# Substitutions in a minibinder against Caldimonas FliJ

Target, flagellar protein FliJ from Caldimonas: MHPSLQPLMLALEVAERDRDQAQSTVLRLRHQMEAAQSQARQLEDYRRDYQQRWGERFQTQGSVQIMHCYHGFMSRLDQAGTHQQAAVQRIQHHLDQAVQVLREREMRAASIRKLIERRQNEIDKARSRQEQKLTDEQASRIAWARRAAGSNDLAIA

Starting binder, 64 residues: MSEEEEIEEFFNLMASALRYLRQMVRAARAAGDDERAAHLEEIIAEMVEDKSNFAYYIRRARRQ

This is the structural model for those sequences.
């Protein structure tokens, strides 16, 4: 590896490691979001099913104390559902932030890759020019030696 | 369905919802979200009290 590329290759390694870490965070948060949304849906299903099935049953046929306990239980279930929806919103906010960080790390790595590509192209151009120069110099020495050998033949004569 | 069967079914449904909430607490603890787990535990404790009171008043009403 050309020595002038070594700092850029090290920078790329760091940038790709940072990008991979950001990607892992995004994947973890997406998994958490799916689980949290599933839990929120299940709590809402419990609440809806119980309300539809029992919402009027105890009002007409139960005591005030029984009806109060039913409403208390349903109120707490609703409270748990509201709390879970808040958790979903907090996870969504963290996920949005993590996606933005990932995009930034991807852009940084891409920028370093472009710098490496440009530097490699300049190294290749410089090597090609030097190789052509050496080849031209070798061809010139051979042609000169052939003329010198032919001139010696004519001078003897 | 008889009134006794409906009350027993609702009592079982309360237990089912509590089981699911306890599962949510375990999941929150495993994810390190101890604040959410503690909040859910407070709600569960109140719901357990409501379930206990429901059973008490049902028994009391049947003795009358």
């Amino acid at each position: 590896m050309h020595p002038s590329l070594q700092p850029l290759m090290l920078a790329l390694e760091v940038a790709e490691r940072d990008r991979d870490q950001a990607q892992s965070t995004v994947l973890r948060l997406r998994h958490q979001m799916e689980a949290a949304q599933s839990q929120a849906r299940q709590l809402e299903d419990y609440r809806r099913d119980y309300q539809q099935r029992w919402g009027e049953r105890f009002q007409t046929q139960g005591s005030v104390q029984i009806m109060h306990c039913y409403h208390g239980f349903m109120s707490r279930l609703d409270q748990a559902g509201t709390h879970q929806q808040a958790a979903v919103q907090r996870i969504q906010h963290h996920l949005d932030q993590a996606v933005q960080v990932l995009r930034e790390r991807e852009m940084r790595a891409a920028s370093i890759r472009k710098l490496i590509e440009r530097r490699q192209n300049e190294i290749d151009k410089a090597r090609s020019r030097q190789e052509q120069k050496l080849t031209d110099e070798q061809a010139s020495r051979i042609a000169w030696a052939r003329r010198a050998a032919g001139s010696n033949d004519l001078a003897i004569a | 369905m008889s009134e006794e069967e409906e009350i027993e079914e609702f009592f079982n449904l309360m237990a089912s919802a509590l089981r699911y909430l306890r599962q949510m607490v375990r999941a929150a603890r495993a994810a390190g979200d101890d604040e959410r787990a503690a909040h859910l535990e407070e709600i569960i404790a109140e719901m357990v009290e409501d379930k206990s009171n429901f059973a008490y008043y049902i028994r009391r009403a049947r003795r009358q």

The site is helical and runs from target S38 to A87. It combines aromatic residues (Y46, Y50, W54, F58, F73) and aliphatic ones (L43, I66, L77) with charged groups such as D49, R53, R57 and R76. The binder meets it with two helices. All structures and outcomes here are computed, so experiments might tell a different story.

Each variant is built on and compared with the incumbent, the best design so far. Substitutions always refer to the binder.

## Variant 1

Problem: What is the verdict on E3R, M24L and N53G?

Solution: Predicted to be detrimental. Binder R3 gains hydrogen bonds to target Q61. In the same first helix, L24 keeps methionine's packing against target Q39 and L43 but loses Q84. Binder position 53 only grazes target C69, before and after. Leucine's shorter reach or glycine's tendency to loosen a helix may outweigh the new bonds. The starting design stays.

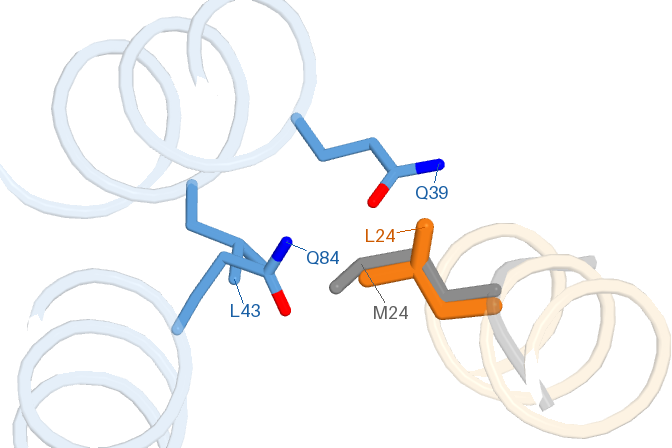
M24L beside target Q39, L43 and Q84, with the old side chain gray, the new one orange and target residues blue. Dashes in these pictures mark polar contacts in a single prediction; a bond that most other predictions lack is treated as absent in the text.

## Variant 2

Problem: How do H39R and L40V change affinity for the target?

Solution: They probably lower it sharply. Both original residues lie in the second helix against target H83. Arginine keeps that contact, but the shorter valine does not. Binder D33 gains a salt bridge to target R90, while binder R36 comes close to that same positive charge, and M24 leaves target Q39 and L43. Lost packing and repulsion may both contribute.

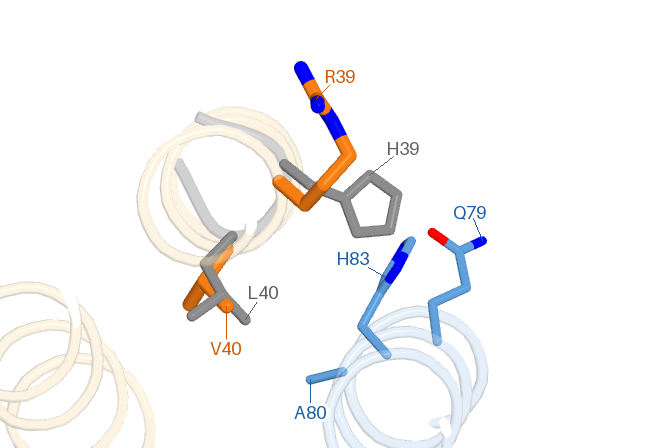
H39R and L40V near target Q79, A80 and H83.

## Variant 3

Problem: F10M and I58D would impair recognition of the target. True?

Solution: Not true; recognition is predicted to improve. Binder F10 packs against target W54, F58 and Y70, whereas M10 lies against Y50 and Y70. Binder D58 largely gives up isoleucine's contact with target I66. Meanwhile, binder L13 gains target D49 and M14 gains target Y50. Flexible methionine may let the first helix settle better, though neither substitution is tested alone. This variant becomes the incumbent.

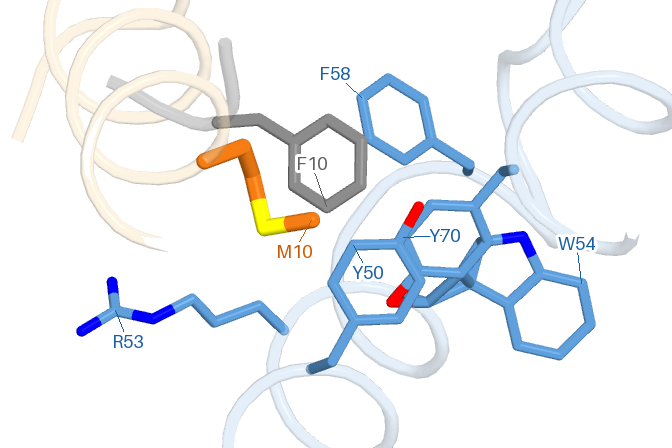
F10M among target Y50, R53, W54, F58 and Y70.

## Variant 4

Problem: What is the verdict on S16A and M24S?

Solution: Strongly detrimental, by prediction. Binder S16 packs against target Y46 and makes a backbone hydrogen bond to it, while alanine scarcely reaches it. Binder S24 retains target Q39 but loses L43 and Q84. Both side chains shrink, which plausibly leaves this stretch of the first helix underpacked.

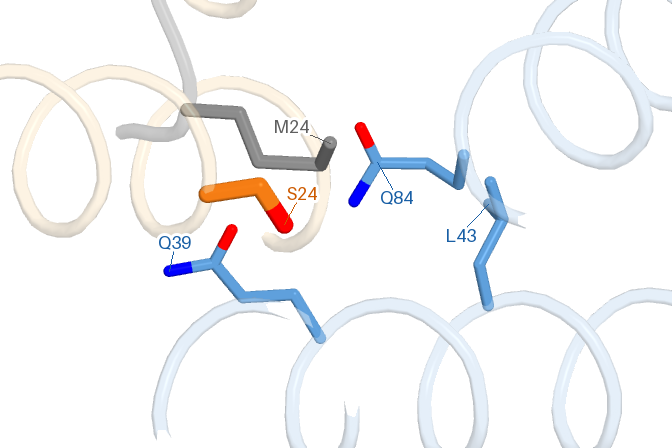
M24S with target Q39, L43 and Q84.

## Variant 5

Problem: How do E3Q and E6I change affinity for the target?

Solution: They probably leave it about unchanged. Near the start of the binder, Q3 packs against target F58 and Q61, where glutamate makes only glancing contacts. Binder I6 replaces a salt bridge to target R57 with packing. Either the bridge is worth little or the packing compensates. The incumbent stays.

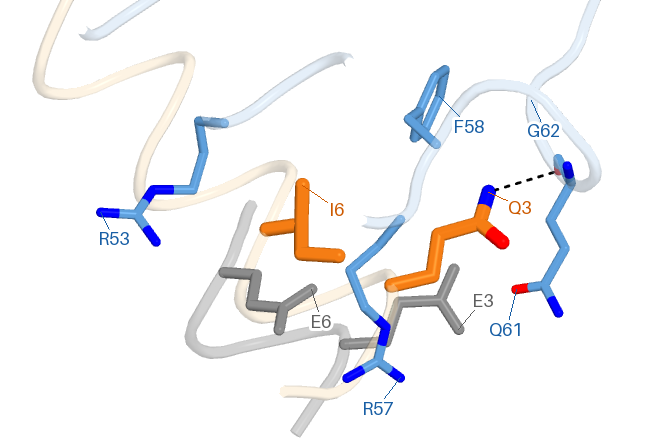
E6I and E3Q near target R53, R57, F58 and Q61.

## Variant 6

Problem: M10I and R36T would impair recognition of the target. True?

Solution: Not true; predicted recognition stays steady. Binder I10 exchanges target Y50 and Y70 for R53, W54, R57 and F58, and T36 rests on target H83 as arginine does. This aromatic region seems to accept more than one hydrophobic shape. Neither substitution is carried forward.

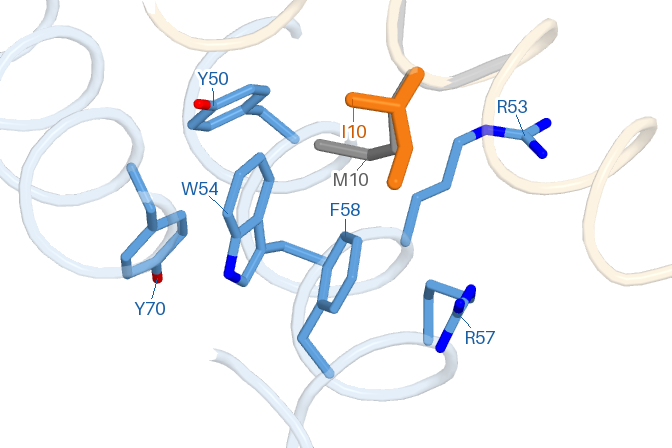
M10I among target Y50, R53, W54, R57, F58 and Y70.

## Variant 7

Problem: What is the verdict on A17L, M24Q and H39Q?

Solution: Predicted to be severely detrimental. In the incumbent, binder A17 touches target Y46, M24 touches target Q39, L43 and Q84, and H39 touches target H83. The variant cannot be placed reliably on the target, so its contacts offer no explanation. Leucine might fit poorly, or glutamine might weaken hydrophobic packing at position 24.

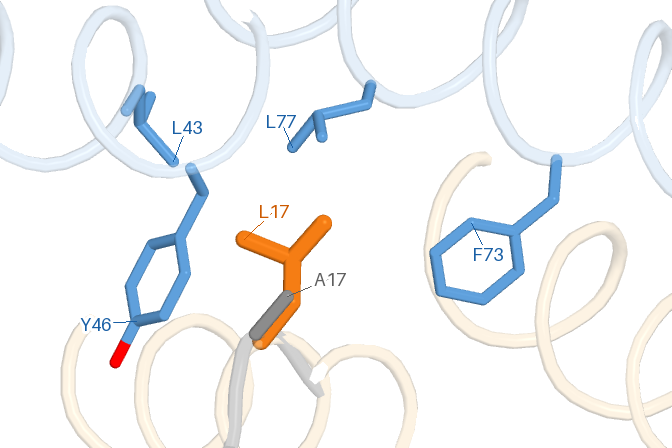
A17L laid onto the incumbent's pose, near target L43, Y46, F73 and L77.

## Variant 8

Problem: How do M47Q, F54N and Y57M change affinity for the target?

Solution: They probably make little difference. Binder Q47 keeps target F73 and R76, loses L77 and adds a hydrogen bond to R76. Further along the second helix, binder N54 and M57 make no lasting contact, giving up the rings' packing on target F58, Q65, I66 and C69. Binder I7 and M10 pick up target I66, which may compensate. The incumbent stays.

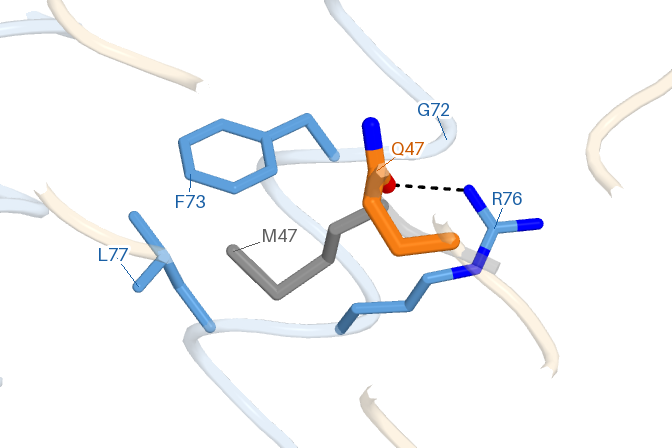
M47Q beside target G72, F73, R76 and L77.

## Variant 9

Problem: D50Q and F54Y would impair recognition of the target. True?

Solution: Not true; modelled recognition holds level. Binder Q50 still lies against target G72 and F73, without aspartate's hydrogen bond to the F73 backbone. Binder Y54 keeps target I66 and C69 and trades F58 for W54. Similar packing may be enough to explain the tie, and neither substitution is kept.

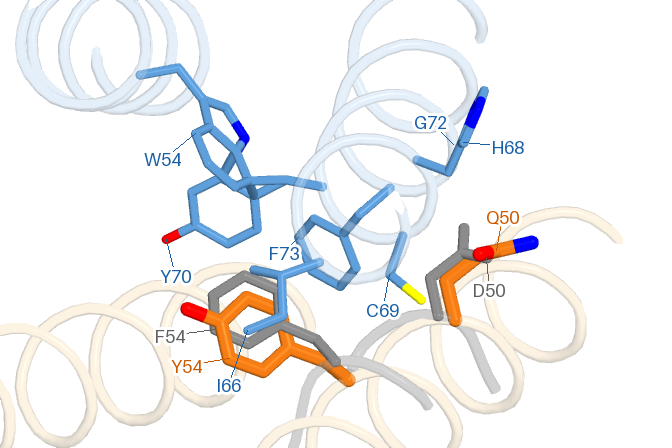
D50Q and F54Y near target W54, I66, C69, G72 and F73.

## Variant 10

Problem: What is the verdict on L13K, L21Y and F54M?

Solution: Highly detrimental in the prediction. Binder L13 packs against target Y46, D49 and Y50. Lysine gives this up for a salt bridge to D49 and brings its charge near target R53. Binder Y21 reaches beyond target L43 to L77 and A80, while M54 trades target F58 for Y70. The charge at position 13 is a plausible culprit, though it is not isolated.

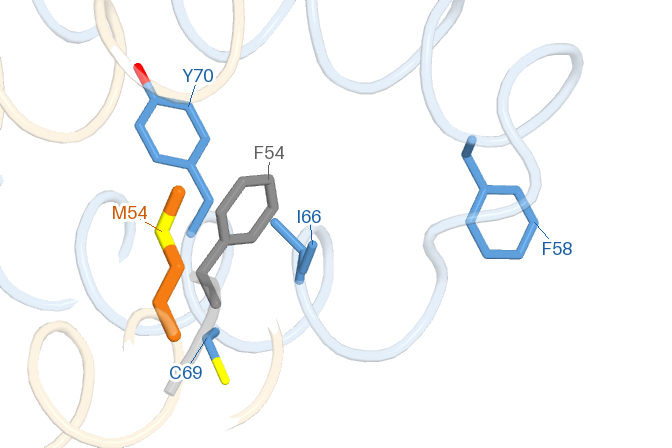
F54M with target F58, I66, C69 and Y70.

## Variant 11

Problem: How do M14E, A17I and D58A change affinity for the target?

Solution: They probably raise it. Binder A17 packs only against target Y46, whereas isoleucine also reaches Y50, F73 and L77. Binder E14 preserves methionine's packing on target Y50 and F73 and adds a hydrogen bond to Y50. Position 58 remains barely in contact with target I66. Filling a hydrophobic hollow and pairing a polar group beside it could both help. This variant is the new incumbent.

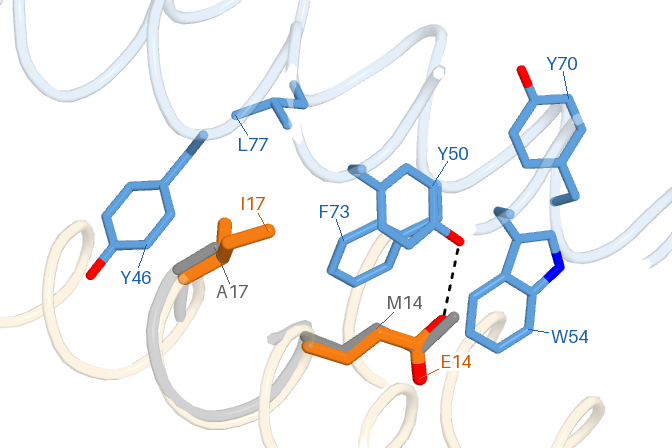
A17I and M14E among target Y46, Y50, F73 and L77.

## Variant 12

Problem: M10I, A27S and D50Y would impair recognition of the target. True?

Solution: Not true; recognition is expected to stay much the same. Binder M10, which in this incumbent touches target R53, W54 and F58, loses F58 on becoming isoleucine. Binder position 27 only brushes target Q39 either way. Tyrosine at binder position 50 retains target G72 and F73 without the backbone hydrogen bond, again suggesting that bond is dispensable. The incumbent stays.

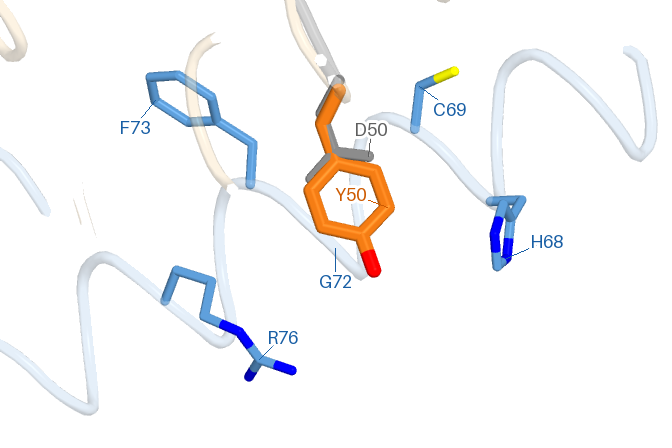
D50Y near target H68, C69, G72, F73 and R76.

## Variant 13

Problem: What is the verdict on L13F, L18F and M24Q?

Solution: Detrimental, as computed. Binder F13 adds target R53 and W54 to leucine's contacts, and F18 stays on target F73. Binder Q24 gains a hydrogen bond to target Q39 but loses L43. The binder shifts, taking E14 and I17 out of their packing against target Y50. The larger rings may displace the helix, or position 24 may miss its methionine.

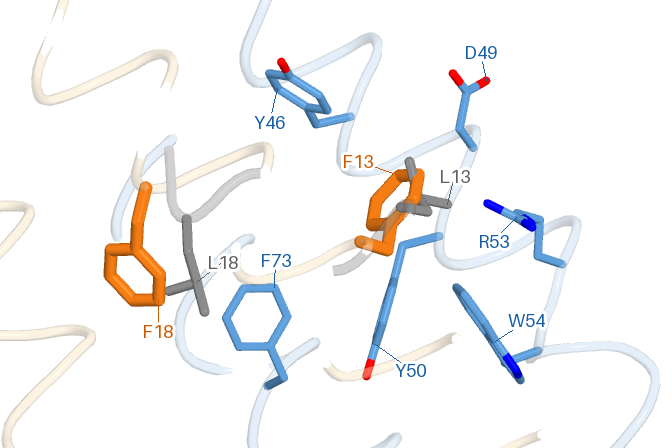
L13F and L18F with target Y46, D49, Y50, R53, W54 and F73.

## Variant 14

Problem: How do E3Q and M10I change affinity for the target?

Solution: They probably leave it where it is. Binder Q3 forfeits glutamate's salt bridge to target R57 and just skims F58. Binder I10 keeps target W54 and F58 but loses R53. As in variant 5, a bridge to R57 appears expendable, perhaps because it competes with water. Neither substitution is kept.

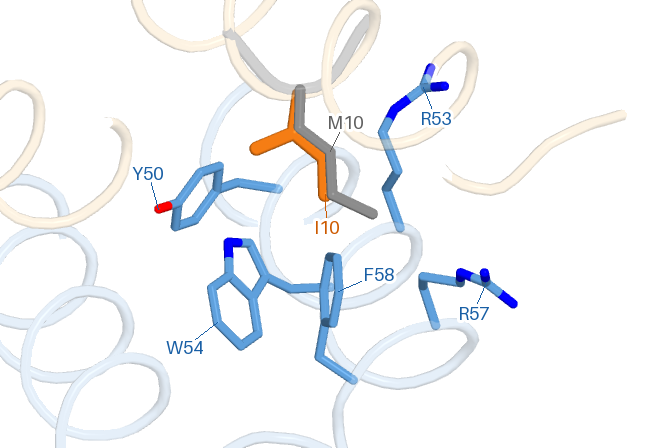
M10I beside target Y50, R53, W54, R57 and F58.

## Variant 15

Problem: M47V and F54L would impair recognition of the target. True?

Solution: True; predicted recognition is greatly impaired. Binder V47 keeps target F73 and R76 but falls short of L77. Binder L54 retains target C69 and loses W54, F58 and I66. Variant 8 tolerates similar losses, but with a new hydrogen bond and added packing elsewhere. Here the second helix appears to lose its hold with nothing in return.

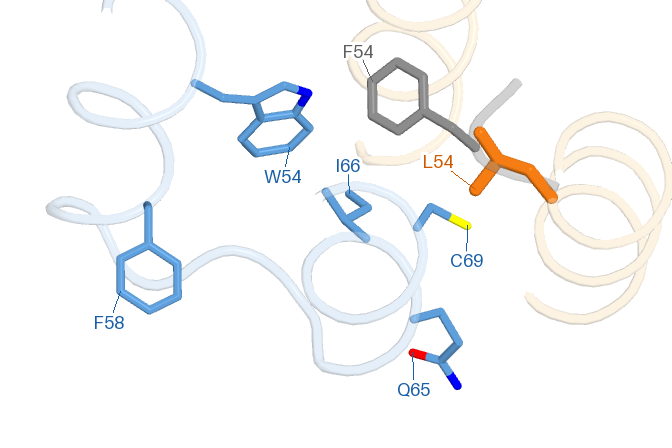
F54L near target W54, F58, Q65, I66 and C69.

## Variant 16

Problem: What is the verdict on Y20S, M24N and Y57I?

Solution: Predicted to be very detrimental. The ring of binder Y20 spans target Q39, Q42, L43 and Y46, while serine keeps only Y46 and a hydrogen bond to Q42. Binder N24 also loses target L43. Binder I57 extends from target Q65 to I66 and C69, but apparently cannot make up for the thinner packing along the first helix.

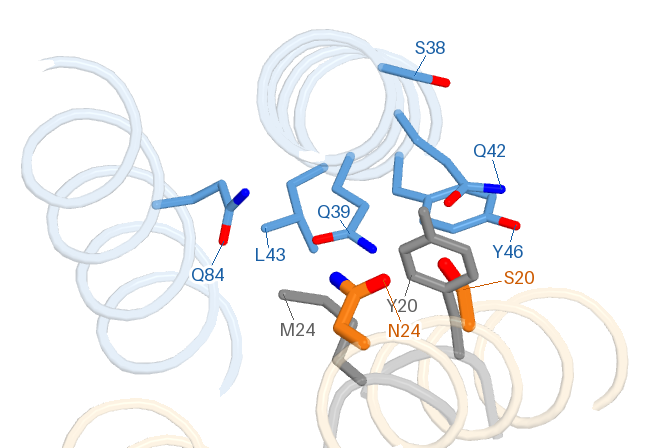
Y20S and M24N with target Q39, Q42, L43 and Y46.

## Variant 17

Problem: How do S16D and R36M change affinity for the target?

Solution: They probably have little effect. Binder D16 packs against target Y46, which serine hardly reaches in this incumbent. Binder M36 keeps target H83 but loses arginine's hydrogen bond to Q84. Together with variant 6, this suggests that position 36 needs no positive charge. The incumbent stays.

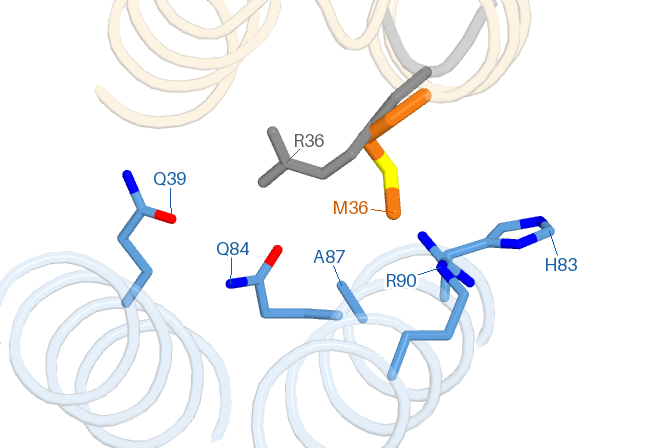
R36M near target H83, Q84, A87 and R90.

## Variant 18

Problem: I17V and M47F would impair recognition of the target. True?

Solution: True; a large loss of recognition is predicted. Binder V17, one methyl group smaller, keeps target Y46 and F73 but loses Y50 and L77. Binder E14 also stops packing against target Y50. Binder F47 has the same partners as methionine, target F73, R76 and L77. An underfilled hollow is a likely cause, though the rigid ring may contribute.

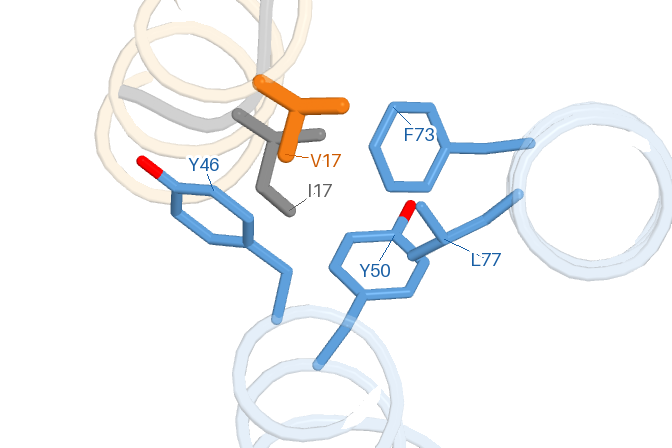
I17V among target Y46, Y50, F73 and L77.

## What the target wants

The best design is variant 11, which carries F10M, M14E, A17I and I58A relative to the start. It is predicted to bind better than the start, with a confidently modelled interface.

Final binder: MSEEEEIEEMFNLEASILRYLRQMVRAARAAGDDERAAHLEEIIAEMVEDKSNFAYYARRARRQ

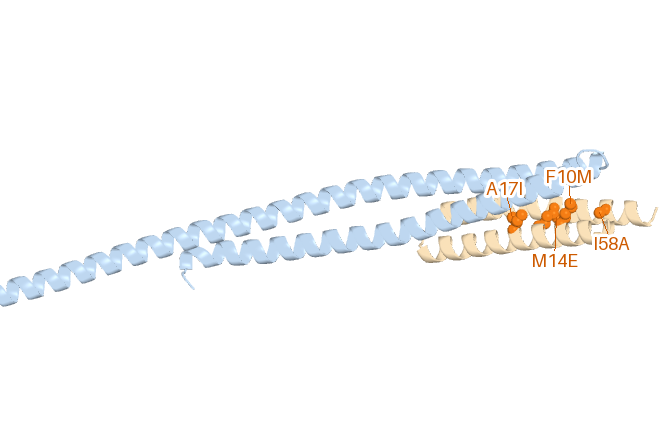
The final complex, with the target pale blue, the binder pale orange and side chains that differ from the start as orange spheres.

The predictions favor well-fitted hydrophobic packing around target Y46, Y50, F73 and L77, though substitutions come in groups and single preferences are inferred. On the binder's first helix, they favor leucine at 13 and isoleucine at 17, with E14 hydrogen bonding to target Y50. Binder Y20 and M24 cover target Q39 and L43, and every variant replacing M24 fares worse. Position 10 takes methionine or isoleucine.

On the second helix, the predictions favor a long, flexible side chain at 47, against target F73 and R76. An aromatic residue suits position 54, although asparagine is tolerated alongside other changes. Binder E9 and E46 pair with target R53 and R76, but their value is untested. Positions 3, 6, 36 and 50 tolerate losing their salt bridges or hydrogen bonds.

The predictions argue against shrinking binder positions 17, 20, 24 or 40, placing a positive charge or bulky ring at 13, and trading hydrophobic packing around target L43 for a hydrogen bond.